# Designing an antibody against YneP

The target is YneP, a putative acyl-CoA thioesterase. The site combines helical and loop residues from two separate stretches of its chain, one toward the start and one at the end.

Target sequence: MMAKERLNLPSDWHGIAFRVRYQENDPMGVVYHTNYLNWFELGRTEMIRDLGFRYRDMEAAGLLLPLIDASLSYGHPARYDDRVAIYTRITEFSKLRIDYEYKIHLLDEHDTAVGDSSSAGERPIFKRDAELPGTPLTSGSTRHVWVNKDFKPVRLDKQVPALYYALVESLQM

Starting antibody Fv: VH: EVQLVESGGGLVQPGGSLRLSCAASEFTLSKYHMSWVRQAPGKGLEWVSVIYFDGETDYADSVKGRFTISRDSSKNTLYLQMNSLRAEDTAVYYCARTSYLIGFKYWGQGTLVTVSS VL: DIQMTQPPSPLFASVGDRVTITCRASQSLSDNLAWYQQKPGKAPKLLIYKTSNLASGVPSRFSGSGSETEFTLTISSLQPDDFATYYCQQQWLAAWTFGQGTKVEIK

Predicted complex (target, then binder):
Amino acid sequence: MMAKERLNLPSDWHGIAFRVRYQENDPMGVVYHTNYLNWFELGRTEMIRDLGFRYRDMEAAGLLLPLIDASLSYGHPARYDDRVAIYTRITEFSKLRIDYEYKIHLLDEHDTAVGDSSSAGERPIFKRDAELPGTPLTSGSTRHVWVNKDFKPVRLDKQVPALYYALVESLQM
Amino acid sequence: EVQLVESGGGLVQPGGSLRLSCAASEFTLSKYHMSWVRQAPGKGLEWVSVIYFDGETDYADSVKGRFTISRDSSKNTLYLQMNSLRAEDTAVYYCARTSYLIGFKYWGQGTLVTVSS
Amino acid sequence: DIQMTQPPSPLFASVGDRVTITCRASQSLSDNLAWYQQKPGKAPKLLIYKTSNLASGVPSRFSGSGSETEFTLTISSLQPDDFATYYCQQQWLAAWTFGQGTKVEIK
């Protein structure tokens, strides 16, 4: 049991919304595909922040989290001035790695179920099985490993025990 | 309601040993992190040890090598084995259900350990 | 270990006063700080977690603020039930270090 950790996965969905900016579009009038990776980063970074951790504090504790794999599946394009939501959840989690899944939905202009990225209020959590607000646009995943500043694998529970056990507690909910 | 009840405290000579117990009710102890926290007479709180839900343990430097935290899932009970006791170990010992997300929400009433010749 | 420093005890106050208790950490906690209340002969009671979140059943006159290394517990209007000792606790690294406590006593 203790040699390989098993958690109640997948997690619930963390939601954050924002407005697509002009600079994120390509000449064809749709969001350029690489910007979805930037949105994925926003999603996971804010999810971790809502757990009480900032990346800079984790880095000061000697922890780096390089991305080793990413995938995207495009359904429909996002466009300038669309209001979109990024839903993020953890799909795999261990002392050595973390994997995420993402969904990007188009929101109605007045949908208040998901707060924007600069909101001072709480960001919503949606149950794993819940129907996520908005119309599906794009989905994807990223895979990451915990490493030290020499890019050698480290155990999260030794480097940043607060983050490891906070995530364990959240996922068992 | 969640309840934690400590027992096993008492008077012991320096160099002696004592085992504390903490009986948990209304929750499965092995699904949570559990800690011992002590308070010397007239002093503040000092965290002593934790056992995480996955069985990993950690200790304050002041007790490392002398104290052992453990649990028995079949009895829903947390233990603290204290060896090589010193006068400075004299304190009320609390068990507490531990969370990095919420803090130490549930505490027992405490059990007094006195180390004196 | 992260050192947690609270102001000297006791802090004297009267019923109805606004009471502010500070807590300083020796390194950044981000917002990973909890506050506890303890009365003589009783176990500590969780008041605030993650700097500003009120634990269930805790009166709204209690509030928490701060970040990084500086944190504050505020009691907006002190009640007779609030004369107690207050501890801050860091929740960032493995040792959950407590401050030495600040006792609030009747003036």
């Amino acid at each position: 049991m203790m040699a390989k950790e098993r958690l109640n996965l997948p997690s619930d969905w963390h939601g954050i919304a924002f407005r697509v900016r002009y600079q994120e579009n390509d000449p064809m009038g749709v969001v350029y595909h690489t910007n979805y990776l930037n949105w994925f980063e926003l999603g996971r970074t804010e999810m971790i922040r809502d757990l009480g951790f900032r990346y800079r504090d984790m880095e000061a504790a000697g922890l780096l989290l390089p991305l080793i794999d990413a995938s995207l599946s495009y359904g429909h394009p996002a466009r300038y001035d669309d209001r979109v939501a990024i839903y993020t959840r953890i799909t795999e989690f261990s002392k050595l790695r973390i994997d995420y899944e993402y969904k990007i939905h188009l929101l109605d202009e007045h949908d208040t179920a998901v707060g924007d990225s600069s909101s001072a209020g709480e960001r919503p959590i949606f149950k794993r099985d819940a129907e996520l607000p908005g119309t599906p646009l794009t989905s994807g995943s990223t895979r990451h490993v915990w490493v030290n500043k020499d890019f050698k694998p480290v155990r999260l529970d030794k480097q940043v025990p607060a983050l490891y056990y906070a995530l364990v507690e959240s996922l068992q909910m | 309601e969640v309840q934690l009840v400590e027992s096993g405290g008492g008077l012991v000579q320096p160099g002696g040993s004592l085992r504390l117990s903490c009986a948990a009710s209304e929750f499965t102890l092995s699904k949570y992190h559990m800690s011992w926290v002590r308070q010397a007479p007239g002093k503040g709180l000092e965290w002593v040890s934790v056992i995480y839900f996955d069985g990993e343990t950690d200790y304050a430097d002041s007790v490392k090598g002398r104290f052992t935290i453990s649990r028995d899932s079949s009895k829903n009970t947390l233990y603290l084995q204290m060896n090589s006791l010193r006068a400075e170990d004299t304190a009320v010992y609390y068990c507490a259900r531990t969370s990095y997300l919420i803090g130490f929400k549930y505490w027992g009433q405490g059990t007094l350990v006195t180390v004196s010749s | 270990d992260i050192q947690m420093t609270q102001p000297p005890s006791p802090l004297f106050a009267s019923v109805g006063d606004r009471v502010t208790i500070t807590c300083r950490a020796s390194q950044s906690l981000s917002d990973n700080l909890a506050w506890y209340q303890q009365k003589p002969g009783k176990a500590p009671k969780l008041l605030i977690y993650k700097t500003s979140n009120l634990a269930s059943g805790v009166p709204s006159r209690f509030s928490g603020s701060g970040s990084e290394t500086e944190f504050t517990l505020t009691i907006s209007s002190l009640q007779p039930d609030d004369f107690a000792t207050y501890y801050c606790q860091q929740q960032w690294l493995a040792a959950w270090t407590f401050g030495q406590g600040t006792k609030v006593e009747i003036k």

Every structure and outcome here is a computational prediction rather than a measurement. Each variant is compared with the template, the best design so far. Antibody residues are marked heavy or light, and all others belong to the target. Numbering is sequential along each chain.

## 1. Heavy 54 and light 28

Q: What happens with heavy Asp54→Ser in CDR-H2 and light Ser28→Thr in CDR-L1?

A: The variant ranks about the same, so the template stays. Heavy 54 loses its salt bridge to Lys95, while light Thr28 gains a hydrogen bond to Asp57. The changes may offset each other.

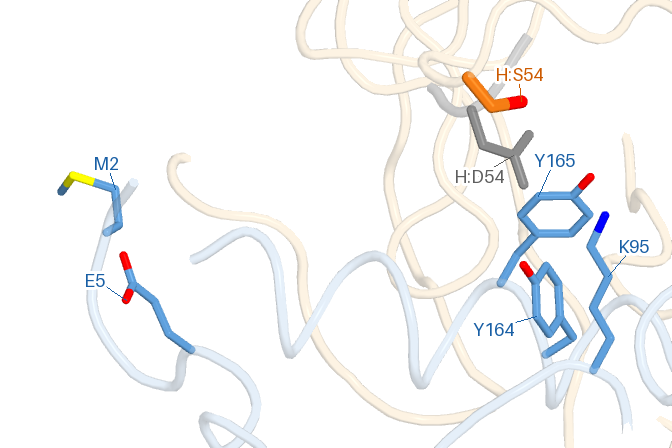
Heavy Asp54→Ser with Lys95 and Tyr165, showing the old side chain in gray, the new in orange and target residues in blue. Dashes in these pictures mark polar contacts in a single prediction; the description keeps to bonds found in a majority of the models.

## 2. Heavy 52

Q: How does heavy Tyr52→Trp, in CDR-H2, fare?

A: It ranks worse and is dropped. Both rings rest against Tyr165, so the contacts leave the loss unexplained.

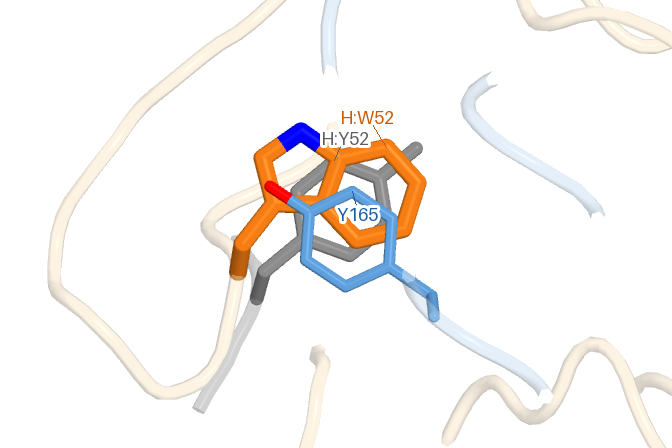
Heavy Tyr52→Trp with Tyr165.

## 3. Heavy 52 and 101

Q: What about heavy Tyr52→Ile with heavy Leu101→Arg in CDR-H3?

A: Predicted affinity decreases, and the template stays. Heavy Ile52 still meets Tyr165. Heavy Arg101 keeps the Ala166 contact and the backbone hydrogen bond to Glu169, but loses leucine's packing against Glu169 and Ser170. No salt bridge forms despite the opposite charges. Either swap could be responsible.

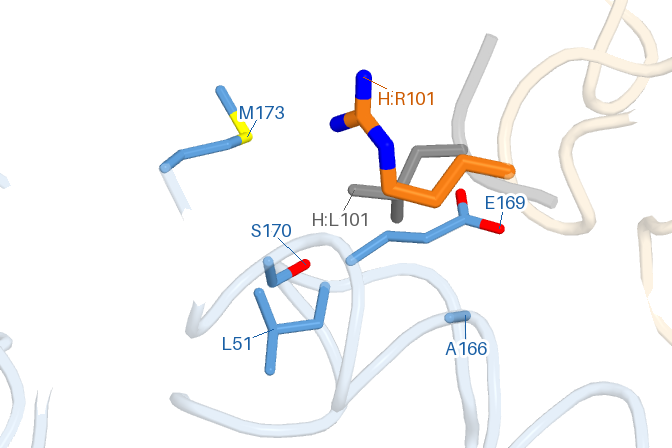
Heavy Leu101→Arg with Ala166, Glu169 and Ser170.

## 4. Heavy 101 and light 30

Q: What follows from heavy Leu101→Phe plus light Ser30→Ala in CDR-L1?

A: The pair comes out far behind in the prediction and is discarded. Heavy Leu101 lay against Ala166, Glu169 and Ser170, and light Ser30 grazed Gly52, Arg54 and Asp57. The variant cannot be placed reliably on the target, so there are no new contacts to interpret.

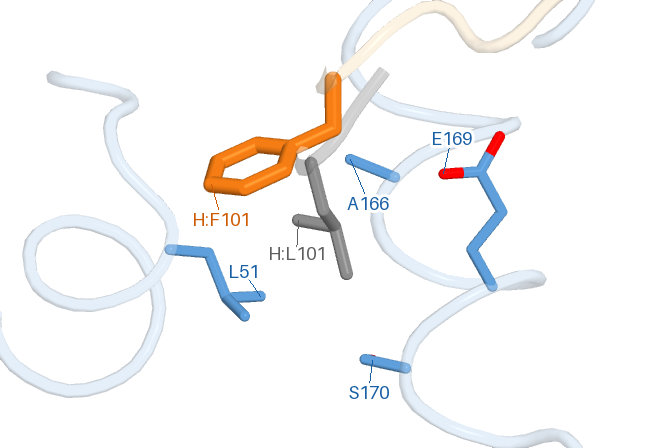
Heavy Leu101→Phe with Leu51, Ala166, Glu169 and Ser170.

## 5. Heavy 53 and light 31

Q: How do heavy Phe53→Val in CDR-H2 and light Asp31→Leu in CDR-L1 compare with the template?

A: They rank higher, and this variant becomes the template. Heavy 53 leaves Tyr165 and Val168 for Glu5. Light 31, previously brushing Gly52, has no stable partner. Elsewhere, light Lys50 gains contact with Gly52, while heavy Glu56 loses its salt bridge to Arg155 and heavy Leu101 its backbone bond to Glu169. Removing a charge near the acidic Asp50 and Asp57 might help, but the contacts offer no clear explanation.

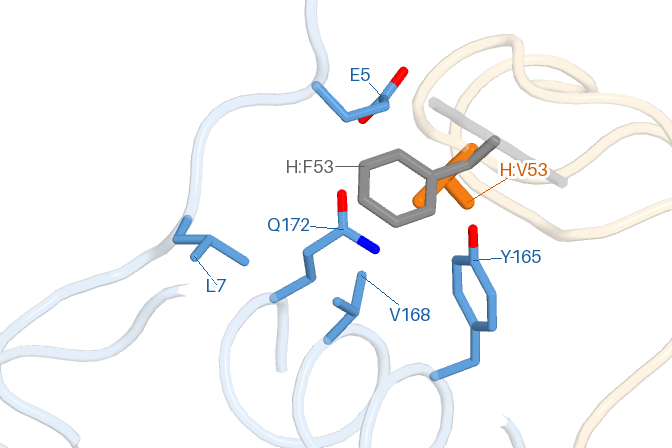
Heavy Phe53→Val with Glu5, Tyr165 and Val168.

## 6. Heavy 99 and light 30

Q: What comes of heavy Ser99→Thr in CDR-H3 with light Ser30→Thr?

A: The variant ranks lower, and both serines stay. Heavy Ser99 hydrogen-bonded to Glu169, and light Ser30 to Asp57. The threonines touch the same partners without those bonds, although heavy Leu101 regains its backbone bond. The added methyl groups may turn the hydroxyls away.

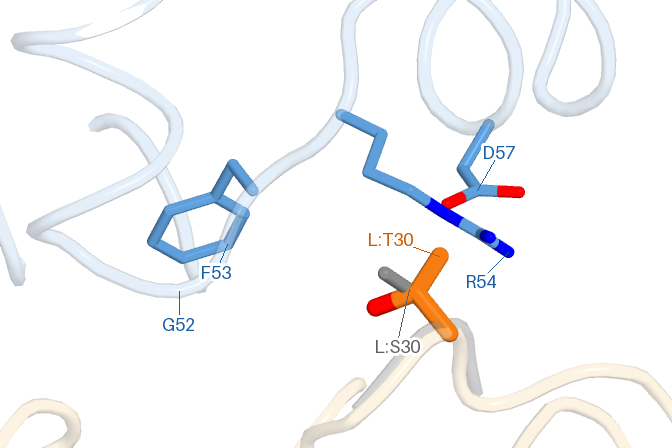
Light Ser30→Thr with Gly52, Arg54 and Asp57.

## 7. Heavy 54 and 101

Q: Where do heavy Asp54→Glu and heavy Leu101→His leave the design?

A: It ranks worse, so neither is kept. Heavy 54, barely engaged before, now hydrogen-bonds to Tyr164 and touches Val168. Heavy His101 meets Leu7 but gives up leucine's contacts with Leu51, Ala166, Glu169 and Ser170. That lost packing plausibly outweighs the new bond.

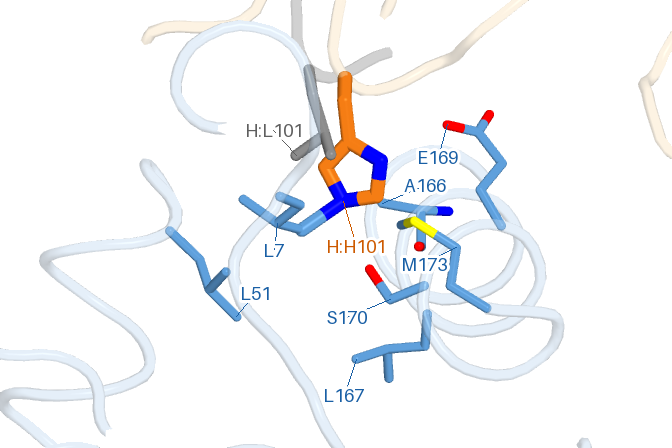
Heavy Leu101→His with Leu7, Leu51, Ala166, Glu169 and Ser170.

## 8. Heavy 101

Q: What does heavy Leu101→Phe do alone?

A: Predicted affinity falls, and leucine stays. The ring keeps Leu51 but loses Ala166, Glu169 and Ser170, suggesting that a branched aliphatic side chain fits this helix surface better. The drop is smaller than in variant 4, which may implicate light Ser30→Ala there, though the templates differ.

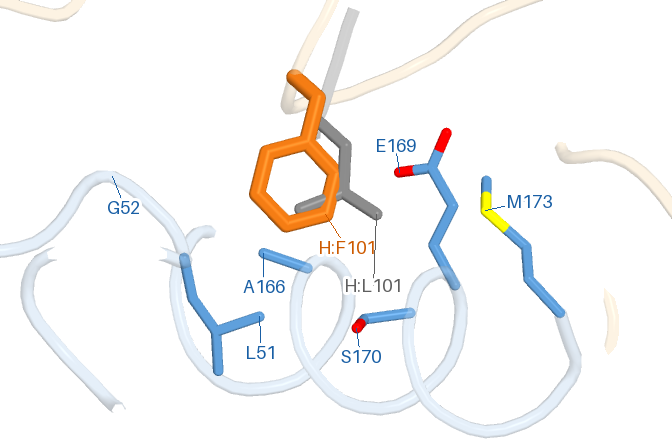
Heavy Leu101→Phe with Leu51, Ala166, Glu169 and Ser170.

## 9. Heavy 54

Q: And heavy Asp54→Asn?

A: The ranking is essentially unchanged, as is the template. Both side chains only skim Tyr164 and Tyr165, so the negative charge appears dispensable here.

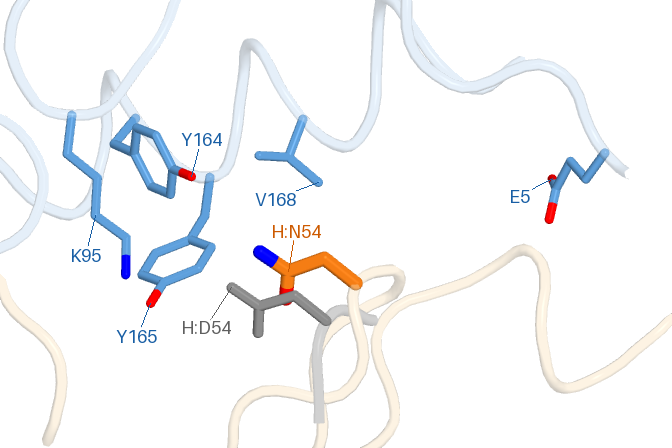
Heavy Asp54→Asn with Lys95, Tyr164 and Tyr165.

## 10. Heavy 100 and light 94

Q: What is the effect of heavy Tyr100→Ile in CDR-H3 with light Ala94→Tyr in CDR-L3?

A: The prediction comes out level, and the template stays. Heavy Ile100 preserves the contacts with Ala162, Tyr165 and Ala166 and the backbone bond to Glu169, so an aromatic ring seems optional. Light 94 loses a faint contact with Pro161. Nearby, heavy His33 loses its hydrogen bond to Glu169 while heavy Asp54 gains one to Tyr165.

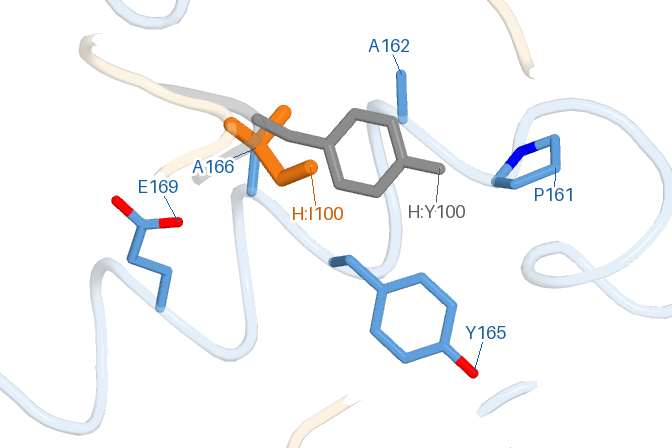
Heavy Tyr100→Ile with Ala162, Tyr165, Ala166 and Glu169.

## 11. Heavy 56 and light 32

Q: How about heavy Glu56→Ile in CDR-H2 and light Asn32→Leu in CDR-L1?

A: Predicted affinity increases, and both swaps enter the template. Heavy 56 stays marginal, near Tyr165. Light Leu32 settles against Gly52 and Phe53, which asparagine only brushed. Heavy Asp54 also gains a hydrogen bond to Tyr165, and heavy Leu101 recovers its backbone bond to Glu169. Covering Phe53 with a nonpolar side chain is a plausible benefit, but neither swap is tested alone.

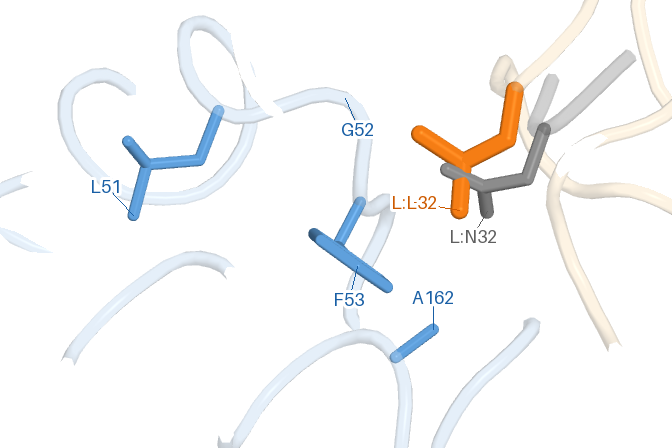
Light Asn32→Leu with Gly52 and Phe53.

## 12. Heavy 99 and light 30

Q: What results from heavy Ser99→Asn with light Ser30→Tyr?

A: This variant ranks far lower and is set aside. Heavy Asn99 keeps the hydrogen bond to Glu169. Light Tyr30 lies against Gly52 and Arg54 but loses serine's bonds to their backbones and to Asp57. Light Leu31, by now touching Gly52 and Arg54, loses both. The damage centers on CDR-L1, suggesting that tyrosine is too bulky there.

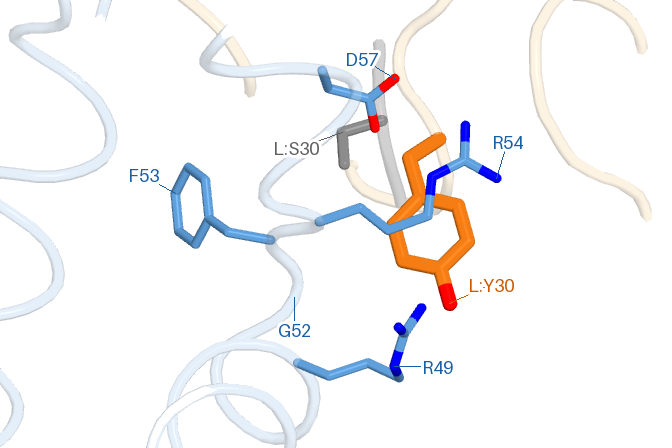
Light Ser30→Tyr with Gly52, Arg54 and Asp57.

## 13. Heavy 103

Q: What does heavy Gly103→Ser, in CDR-H3, do?

A: It comes out ahead in the prediction and joins the template. Neither residue makes lasting contact with the target. Serine may steady the loop by restricting its backbone, but the contacts cannot show that.

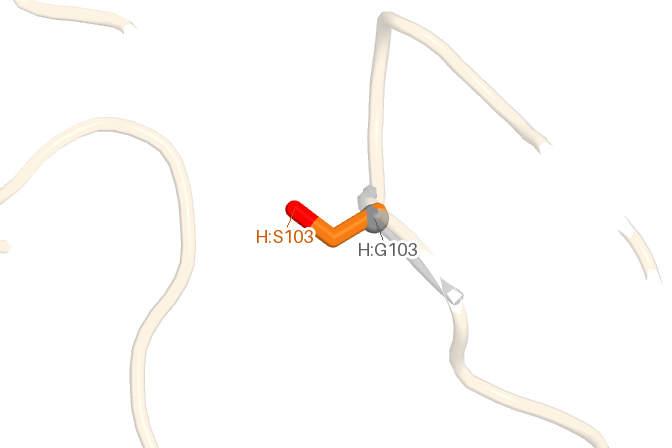
Heavy Gly103→Ser, with no target residue close enough to draw.

## 14. Heavy 54 and light 32

Q: How does the design respond to heavy Asp54→Tyr and light Leu32→Gly?

A: Predicted affinity drops sharply, and the template stays. Heavy 54 trades Met1 and its hydrogen bond to Tyr165 for Glu5, Tyr164 and Val168. Light Gly32 loses Gly52 and Phe53. The antibody shifts, and light Lys50 lets go of Asp50 and Leu51. Added bulk on one side, lost packing on the other, or both could be the cause.

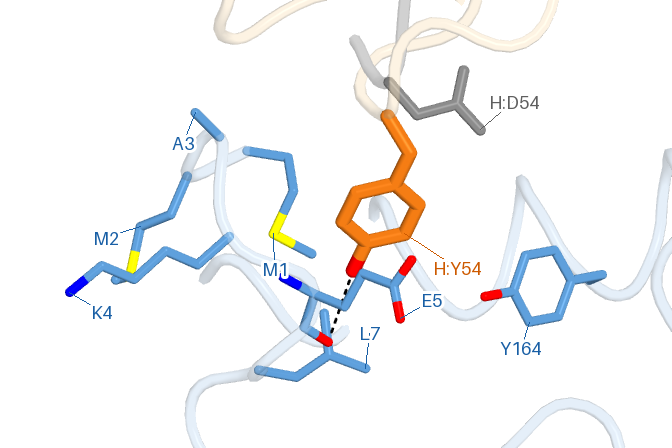
Heavy Asp54→Tyr with Met1, Glu5 and Tyr164.

## 15. Heavy 105 and light 91

Q: What happens with heavy Lys105→Asp in CDR-H3 and light Gln91→Met in CDR-L3?

A: The rank holds about steady, and neither is adopted. Heavy 105 has no lasting target contact with either charge, and light 91 only grazes Ala162 before and after. Both seem peripheral.

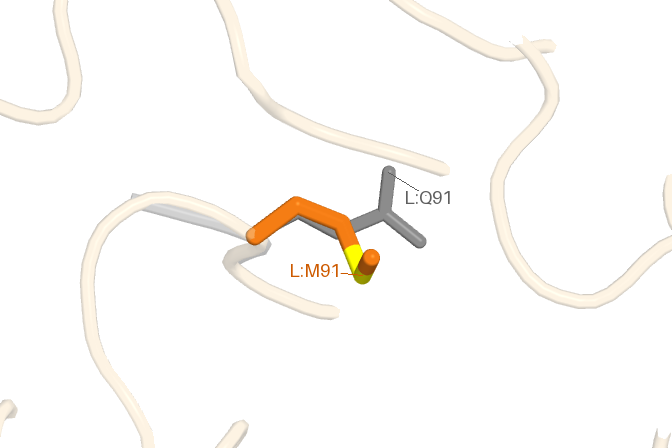
Light Gln91→Met, with no target residue close enough to draw.

## What YneP wants from a binder

The best design is variant 13, which ranks far better than the start and has a confidently predicted interface. It carries heavy Phe53→Val, Glu56→Ile and Gly103→Ser, and light Asp31→Leu and Asn32→Leu.

Final sequence: VH: EVQLVESGGGLVQPGGSLRLSCAASEFTLSKYHMSWVRQAPGKGLEWVSVIYVDGITDYADSVKGRFTISRDSSKNTLYLQMNSLRAEDTAVYYCARTSYLISFKYWGQGTLVTVSS VL: DIQMTQPPSPLFASVGDRVTITCRASQSLSLLLAWYQQKPGKAPKLLIYKTSNLASGVPSRFSGSGSETEFTLTISSLQPDDFATYYCQQQWLAAWTFGQGTKVEIK

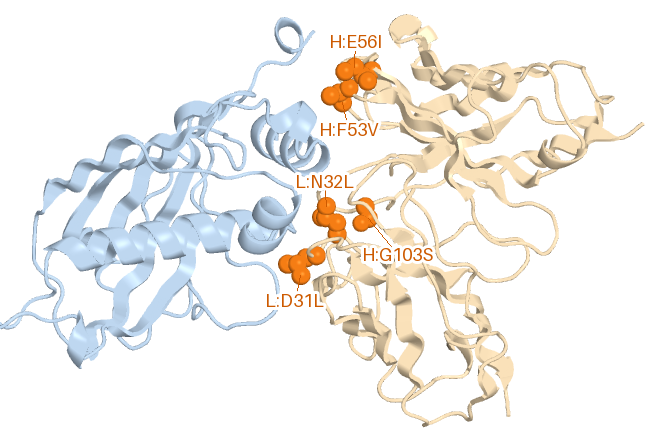
The final complex, with the target in pale blue, the binder in pale orange and side chains that differ from the start as orange spheres.

At the target's last helix, the predictions favor hydrogen bonds to Glu169 from heavy His33, heavy Ser99 and the backbone of heavy 100 and 101. Around them they favor tyrosine at heavy 52 against Tyr165, a hydrophobic side chain at heavy 100 and leucine at heavy 101. Behind this surface, serine beats glycine at heavy 103.

From Gly52 to Asp57, they favor a small hydrogen-bonding serine at light 30, followed by leucines at light 31 and 32, though these preferences rest on paired swaps. Light Trp92 covers Phe53, while light Lys50 and light Glu68 supply salt bridges to Glu122 and to Arg54 and Arg56, respectively; these positions are untested.

The predictions argue against tryptophan at heavy 52 and phenylalanine at heavy 101. Less directly, they discourage arginine or histidine at heavy 101, replacing heavy Ser99 or light Ser30, enlarging heavy 54 and stripping the side chain from light 32.